The target was Ribonuclease P protein component 2 from Candidatus Micrarchaeota.

Target sequence: MIPTMREKRRYIHFKLECNRRLSETEAKDELYNAILSFLGELGFSKANPRLVEFNDNSGILMCCNPEVQRVKAALALVDKIKGENGCIRVLKVSGMIGKLQ

Starting nanobody, numbered sequentially along the chain: QVQLVESGGGLVQAGGSLRLSCAASGSILSINVMGWYRQAPGKQRELVAAINTDGDIKYADSVKGRFTISRDNAKNTVYLQMNSLKPGDTAVYYCNLINIGDDGVINYWGQGTQVTVSS

Co-folded model of the target and the binder:
């Protein structure tokens, strides 16, 4: 039997650095648009990014493991958030949501 | 430590062309993003174009169709072909390299090269 290949997920811990606090919906829009604009529709589909946690301009973005470096690159290219200077700082990448301490 | 050396800037009439080059040296990771930002006096620095080692490309809307970014991964060199230049393209152009590490990312910046487009 051929082993089933499952895409493993990675969790990108990030912080939005900008002048305002964003809602979860606003953050999702900024993150997804950044990834879509850099990777394109096919790349976005392969990465399958999902915002899984967001509070106080910090959060966790899940994506498919093979695409994690391209997703990190897309986030690193962000220089405006809501039209004003800002950036997305990638803090850590993990294979788990980080529920254990 | 990464060093970035830009070249190719200058003065050109509207409608003309310039080709910018930027060579990176130092501790460059195999997965990185290279690109160009620009800043006009009194304005915020803005992304012009970027390309990663996989060939994903992003352009600012204002330059799409006129500018082409490319790279030579073996030389860690990025190029920006700038056609149909307009006075509004006048700015200092900065080369940028982003090392994409296992956890975070590190940005490096060149000293900038002046591009001036006269009417």
């Amino acid at each position: 039997m051929i082993p089933t290949m499952r895409e493993k997920r990675r969790y990108i811990h990030f912080k939005l650095e900008c002048n305002r606090r964003l809602s979860e919906t606003e953050a999702k829009d900024e993150l997804y648009n950044a990834i879509l604009s850099f990777l394109g529709e096919l790349g976005f589909s392969k990465a399958n990014p999902r915002l899984v946690e967001f509070n106080d301009n910090s959060g966790i973005l899940m994506c498919c493991n093979p695409e994690v470096q391209r997703v990190k690159a897309a986030l690193a290219l962000v220089d405006k958030i809501k039209g004003e200077n800002g950036c997305i700082r990638v803090l850590k990448v993990s294979g788990m949501i980080g529920k254990l301490q | 430590q990464v060093q970035l050396v830009e070249s190719g800037g200058g003065l050109v009439q509207a409608g003309g062309s310039l080709r910018l080059s930027c060579a990176a040296s130092g501790s460059i990771l195999s997965i990185n993003v290279m690109g160009w930002y620009r800043q006009a006096p009194g304005k915020q620095r803005e992304l012009v174009a970027a390309i990663n080692t996989d060939g994903d490309i992003k352009y600012a809307d204002s330059v799409k169709g006129r500018f082409t970014i490319s790279r030579d991964n073996a030389k860690n060199t990025v190029y920006l072909q700038m056609n149909s230049l307009k006075p509004g393209d006048t700015a200092v152009y900065y080369c940028n390299l982003i090392n994409i590490g296992d956890d975070g990312v590190i940005n490096y910046w060149g000293q900038g090269t002046q591009v001036t487009v006269s009417s």

Nothing was measured in the lab, so every structure and outcome here is a computed prediction.

The first mutant combined I100T, D102N and V105E in the nanobody's CDR3. I100 had packed against target Q69, K72 and A73, D102 had a backbone hydrogen bond to K72, and V105 lay on A76. It ranked far worse than the start and had no reliable pose. Putting polar groups against small hydrophobic residues may have been the cost.

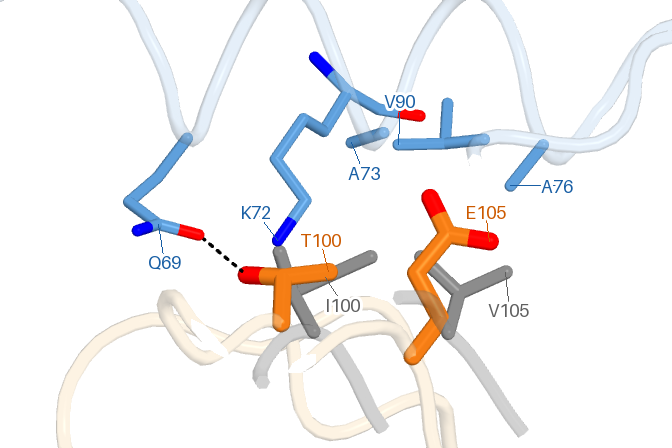
I100T and V105E near target Q69, K72, A73 and A76, with old side chains gray, new ones orange and target residues blue. Here and below, any dashes link polar atoms that lie close in one sampled model; the discussion ignores those that don't recur across predictions.

Next came D56W in CDR2 and D102S. D56 had touched target F38 and formed a salt bridge with R70, while D102 bonded to K72. Predicted affinity was much lower, and the nanobody could not be placed with confidence. Losing the charge pair while adding a bulky ring was one possible cause.

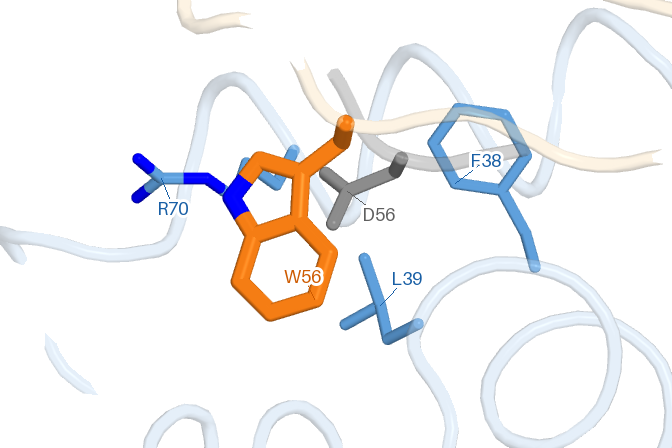
D56W beside target F38, L39 and R70.

D54E and N107H altered the margins, where CDR2's D54 only grazed target R70 and CDR3's N107 had no consistent contact. This mutant ranked better and became the best design so far. E54 still just brushed R70, and H107 lightly touched A76, so the contacts did not explain the gain.

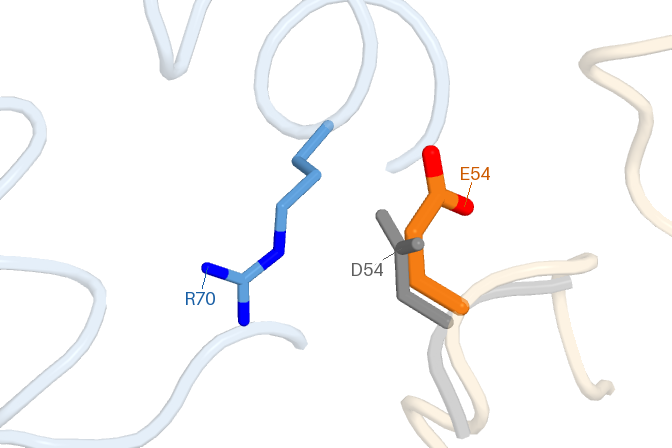
D54E near target R70.

To that were added I31F in CDR1, D56Y and V105I. The old residues had rested on target Q69, on F38 and R70, and on A76, respectively. The result was expected to be a stronger binder, and all three swaps were carried forward. F31 stayed on Q69, Y56 spread across F38, L39 and R70, and I105 reached K72 and V90 as well as A76. The nanobody's E54 now paired with R70, although I98 lost contact with L77 and D103 its bond to K72. Broader packing, with E54 taking over the salt bridge, probably helped.

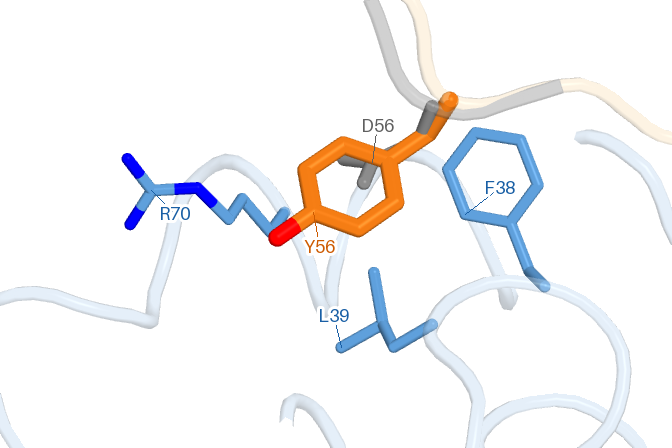
D56Y with target F38, L39 and R70.

V33F, A50V and I100Q changed the residues over a hydrophobic stretch of target helix: V33 on A73 and L77, A50 on L77, and I100 on Q69, K72 and A73. The set was predicted to be very damaging. No dependable pose emerged, perhaps because snug positions had been enlarged or made polar.

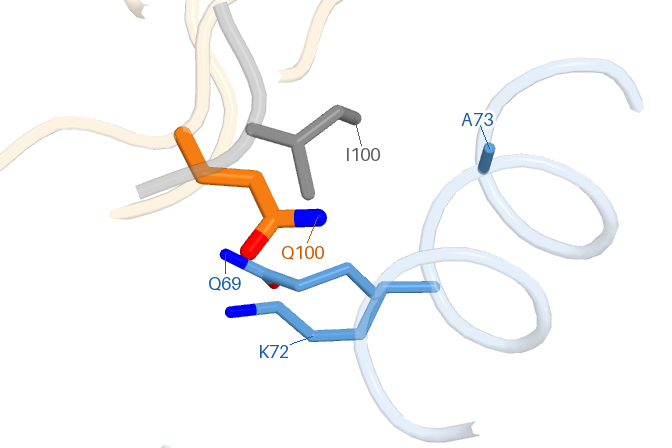
I100Q laid onto the earlier design's pose, near target Q69, K72 and A73.

Another mutant carried A50I, Y56D and I57G, all in CDR2. A50 had sat on target L77, Y56 had covered F38, L39 and R70, and I57 had skimmed F38. It ranked much worse. I50 touched both F38 and L77, and D56 paired with R70 but left F38. Elsewhere in the nanobody, V33 came off L77, K58 traded F38 for a bond to S37, and framework L47 lost its backbone bond to D79. The larger residue at 50 may have wedged its neighbours away.

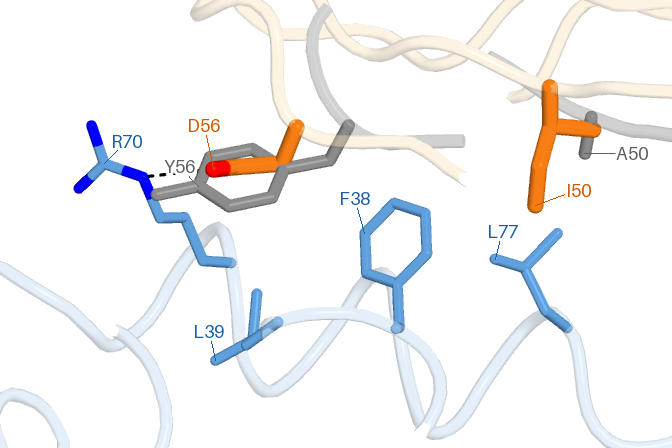
Y56D and A50I against target F38, L39, R70 and L77.

I98G, I100V and D103W came together in CDR3, where I98 had packed on target A76, I100 on Q69, K72 and A73, and D103 had barely reached L91 and K92. Predicted affinity fell sharply, with no trustworthy placement. Trimming both isoleucines plausibly removed too much hydrophobic cover from the helix.

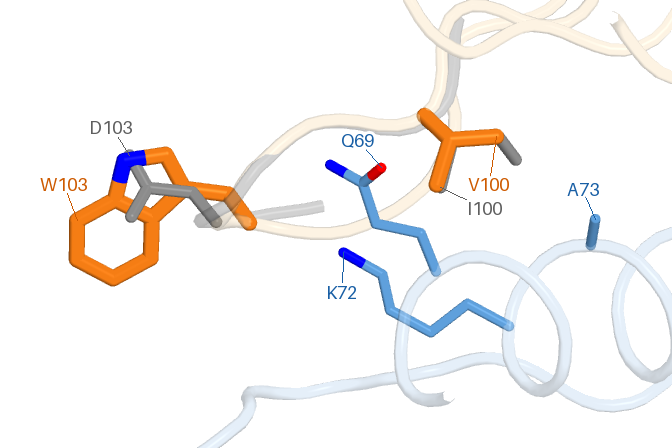
I100V and D103W, with target Q69, K72 and A73.

E54Q and I98F replaced the salt-bridge partner of target R70 and a residue lying on A76. A far weaker binder was expected, and its pose was uncertain. Glutamine could not supply the charge, and phenylalanine may have fitted poorly over A76.

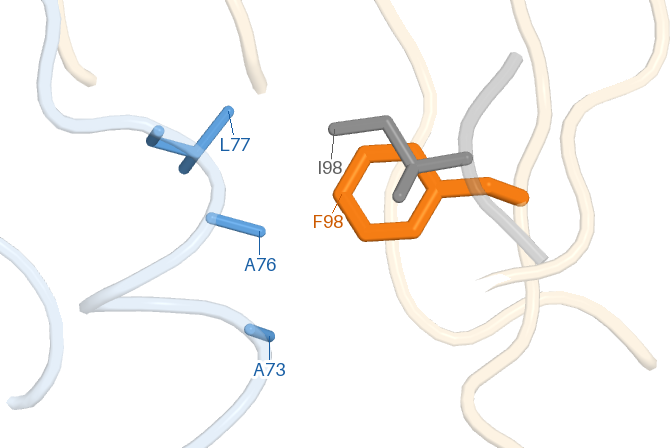
I98F near target A73, A76 and L77.

A50Q and G101Y involved two very small residues, A50 against target L77 and G101 with its backbone bonded to K72. This mutant ranked far worse and did not settle into a convincing pose. Glutamine may have crowded L77, or the loop may have needed glycine's flexibility.

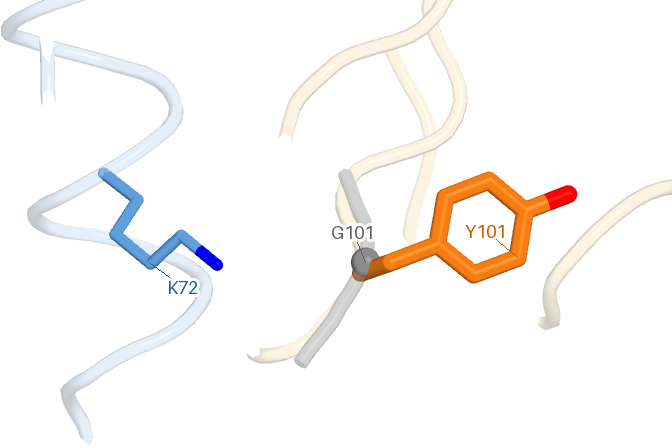
G101Y beside target K72.

F31S and I105V shortened the side chains touching target Q69 and, at 105, K72, A76 and V90. The pair was predicted to be advantageous, making this the best design so far. S31 still met Q69, and V105 kept only A76. Meanwhile the nanobody's G101 regained a backbone bond to Q69, and D103 regained its bond to K72 and packed on K92. Less bulk may have let CDR3 seat more closely, which suggested that F31 and I105 had not driven the earlier gain.

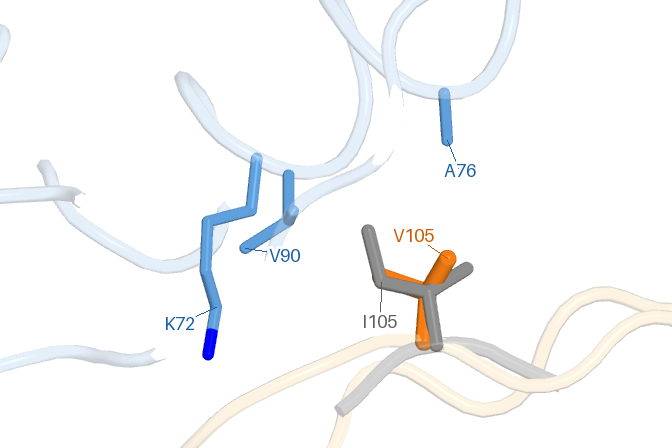
I105V with target K72, A76 and V90.

Then came N52S and G104P. N52 had packed on target F38, whereas G104 only brushed K72 and V90. The swaps were predicted to be tolerated, ranking about level, and were not kept. S52 made no lasting contact, but P104 packed on L91. The backbones of the nanobody's I100 and G101 let go of Q69, and I100 bonded to K72. Gains and losses seemed to cancel.

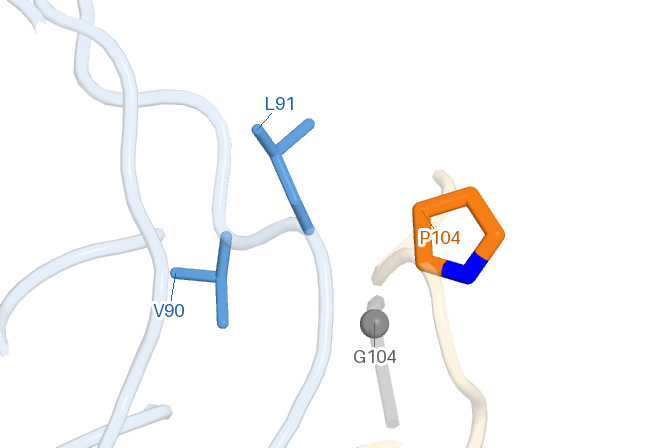
G104P beside target V90 and L91.

Y56W and I98T altered the ring over target F38, L39 and R70 and the isoleucine on A76. Predicted affinity was far lower, and no credible complex formed. Tryptophan at 56 had again accompanied a steep drop, though the smaller, more polar T98 could equally have been responsible.

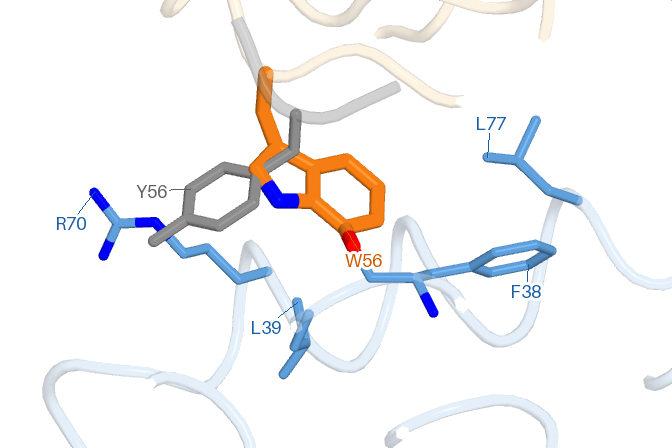
Y56W near target F38, L39, R70 and L77.

N52V was paired with I100T, changing residues that packed on target F38 and on Q69, K72 and A73. The mutant ranked much worse. V52 kept F38, while T100 made backbone bonds to Q69 and K72 but packed only on A73. The nanobody's G104 and V105 gained contacts with K72, yet L47 lost its bond to D79, Q44 left N85 and D103 came off K92. Extra hydrogen bonds apparently could not replace isoleucine's packing.

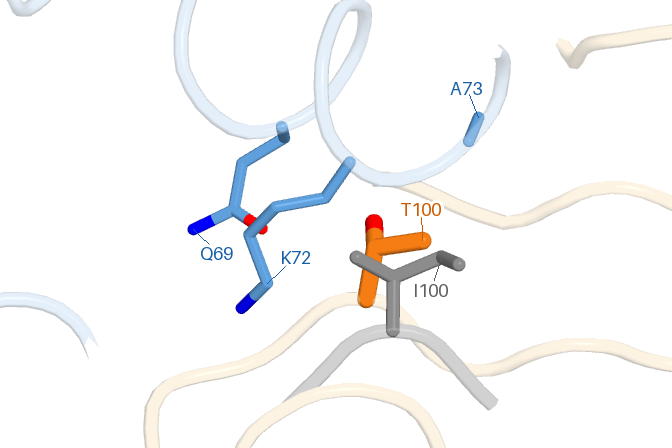
I100T against target Q69, K72 and A73.

V33A and D103Y followed. V33 had covered target A73 and L77, and D103 had bonded to K72, packed on K92 and hydrogen-bonded to the backbone of V93. This was expected to be a weaker binder. A33 no longer held any steady contact and Y103 merely skimmed K72 and the V90–V93 strand. Both losses probably counted, despite a new bond from the nanobody's S31 to Q69.

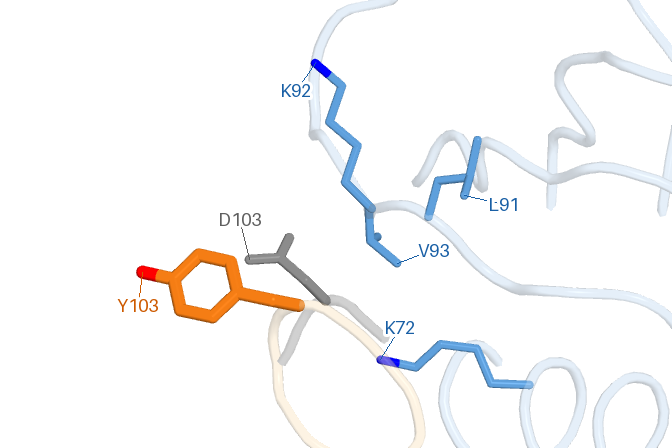
D103Y with target K72, L91, K92 and V93.

S31F and K58Y put rings where S31 had touched target Q69 and K58 had packed on F38 and L77, bonding to the L77 backbone. They were predicted to be highly damaging. F31 drifted off Q69, and Y58 lay on S37 and F38. The nanobody's Y37 picked up a bond to the L77 backbone, but L47, G101 and D103 lost theirs to D79, Q69 and K72. Since an earlier best design had carried F31, a shift caused by losing the lysine seemed the likelier culprit.

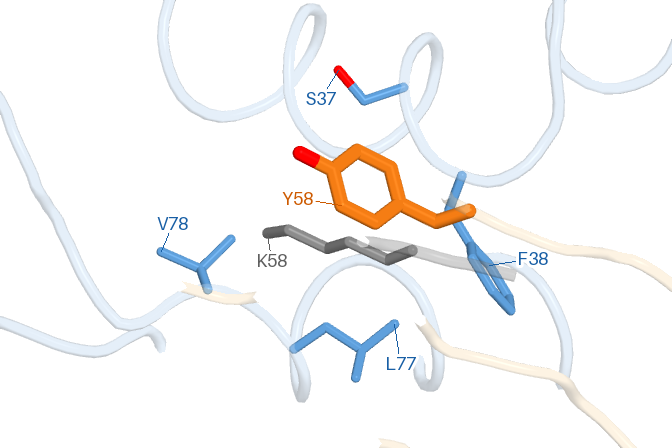
K58Y among target S37, F38, L77 and V78.

V33I and A50Y enlarged two residues that met at target L77, with V33 also touching A73. The design ranked far worse and its placement was unreliable. There was probably too little room around the leucine.

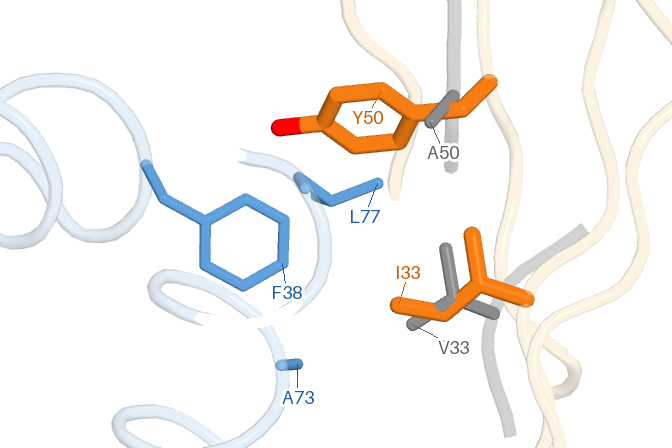
V33I and A50Y near target F38, A73 and L77.

A50L, K58S and G104K changed the alanine on target L77, the lysine spanning F38 and L77, and the glycine near K72 and V90. Predicted affinity dropped steeply, leaving no clear pose. Crowding at 50, a lost bond to the L77 backbone and a positive charge near K72 were all plausible causes.

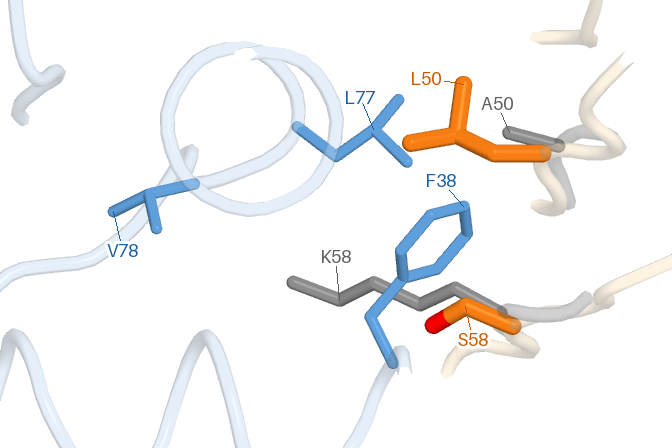
K58S and A50L laid onto the earlier design's pose, near target F38, L77 and V78.

Y56D and H107R replaced the ring on target F38, L39 and R70 and a histidine that grazed A76. Predicted affinity was essentially unchanged, and the swaps were not kept. D56 retained F38 and took the R70 salt bridge from the nanobody's E54, while R107 bonded to the A76 backbone. Either acid could apparently serve R70, and the new bond may have offset the lost ring.

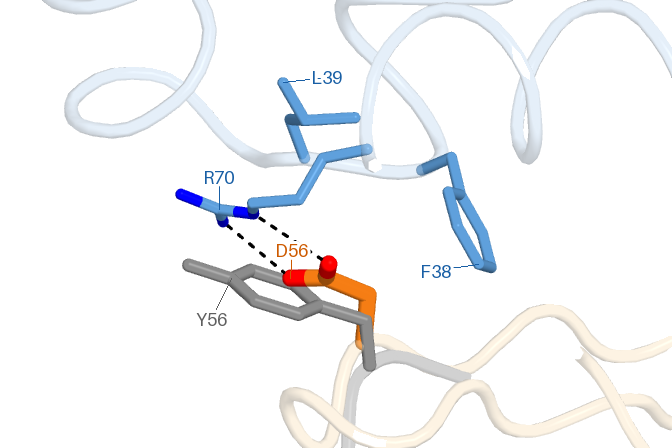
Y56D with target F38, L39 and R70.

The best design overall was the one made by F31S and I105V. It differed from the start by I31S, D54E, D56Y and N107H, ranked far better, and had a confidently predicted interface.

Final sequence: QVQLVESGGGLVQAGGSLRLSCAASGSILSSNVMGWYRQAPGKQRELVAAINTEGYIKYADSVKGRFTISRDNAKNTVYLQMNSLKPGDTAVYYCNLINIGDDGVIHYWGQGTQVTVSS

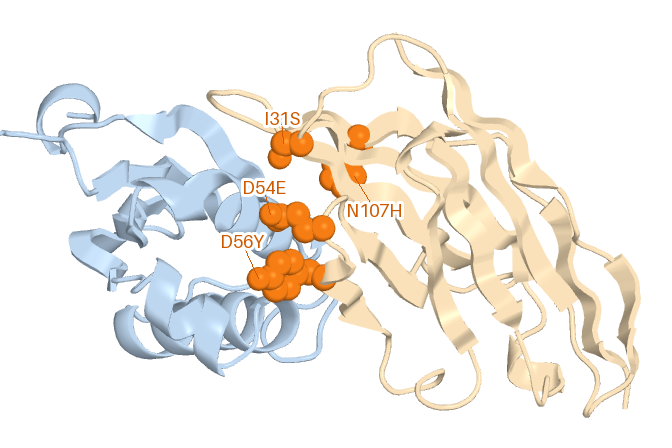
The final complex, with the target pale blue, the nanobody pale orange and side chains that differ from the start as orange spheres.

Because swaps always came in groups, the lessons were patterns rather than proofs for single residues. The predictions favored closely fitted aliphatic side chains over the target's Q69–L77 helix: V33 and A50 at L77, I98 and V105 at A76, and I100 across Q69, K72 and A73. They also favored a CDR3 backbone able to bond to Q69 and K72, with glycine at 101 and aspartate at 103 reaching K92 and V93. Around target F38 and R70, they favored tyrosine or aspartate at 56, an acid at 54 or 56 for the salt bridge, and lysine at 58 to reach the L77 backbone. Nanobody positions 31, 52, 104 and 107 appeared more forgiving. The changes to avoid, all found only in poorly ranked mutants, were anything larger than alanine at 50, tryptophan at 56, and replacements for V33, K58, I98 or I100.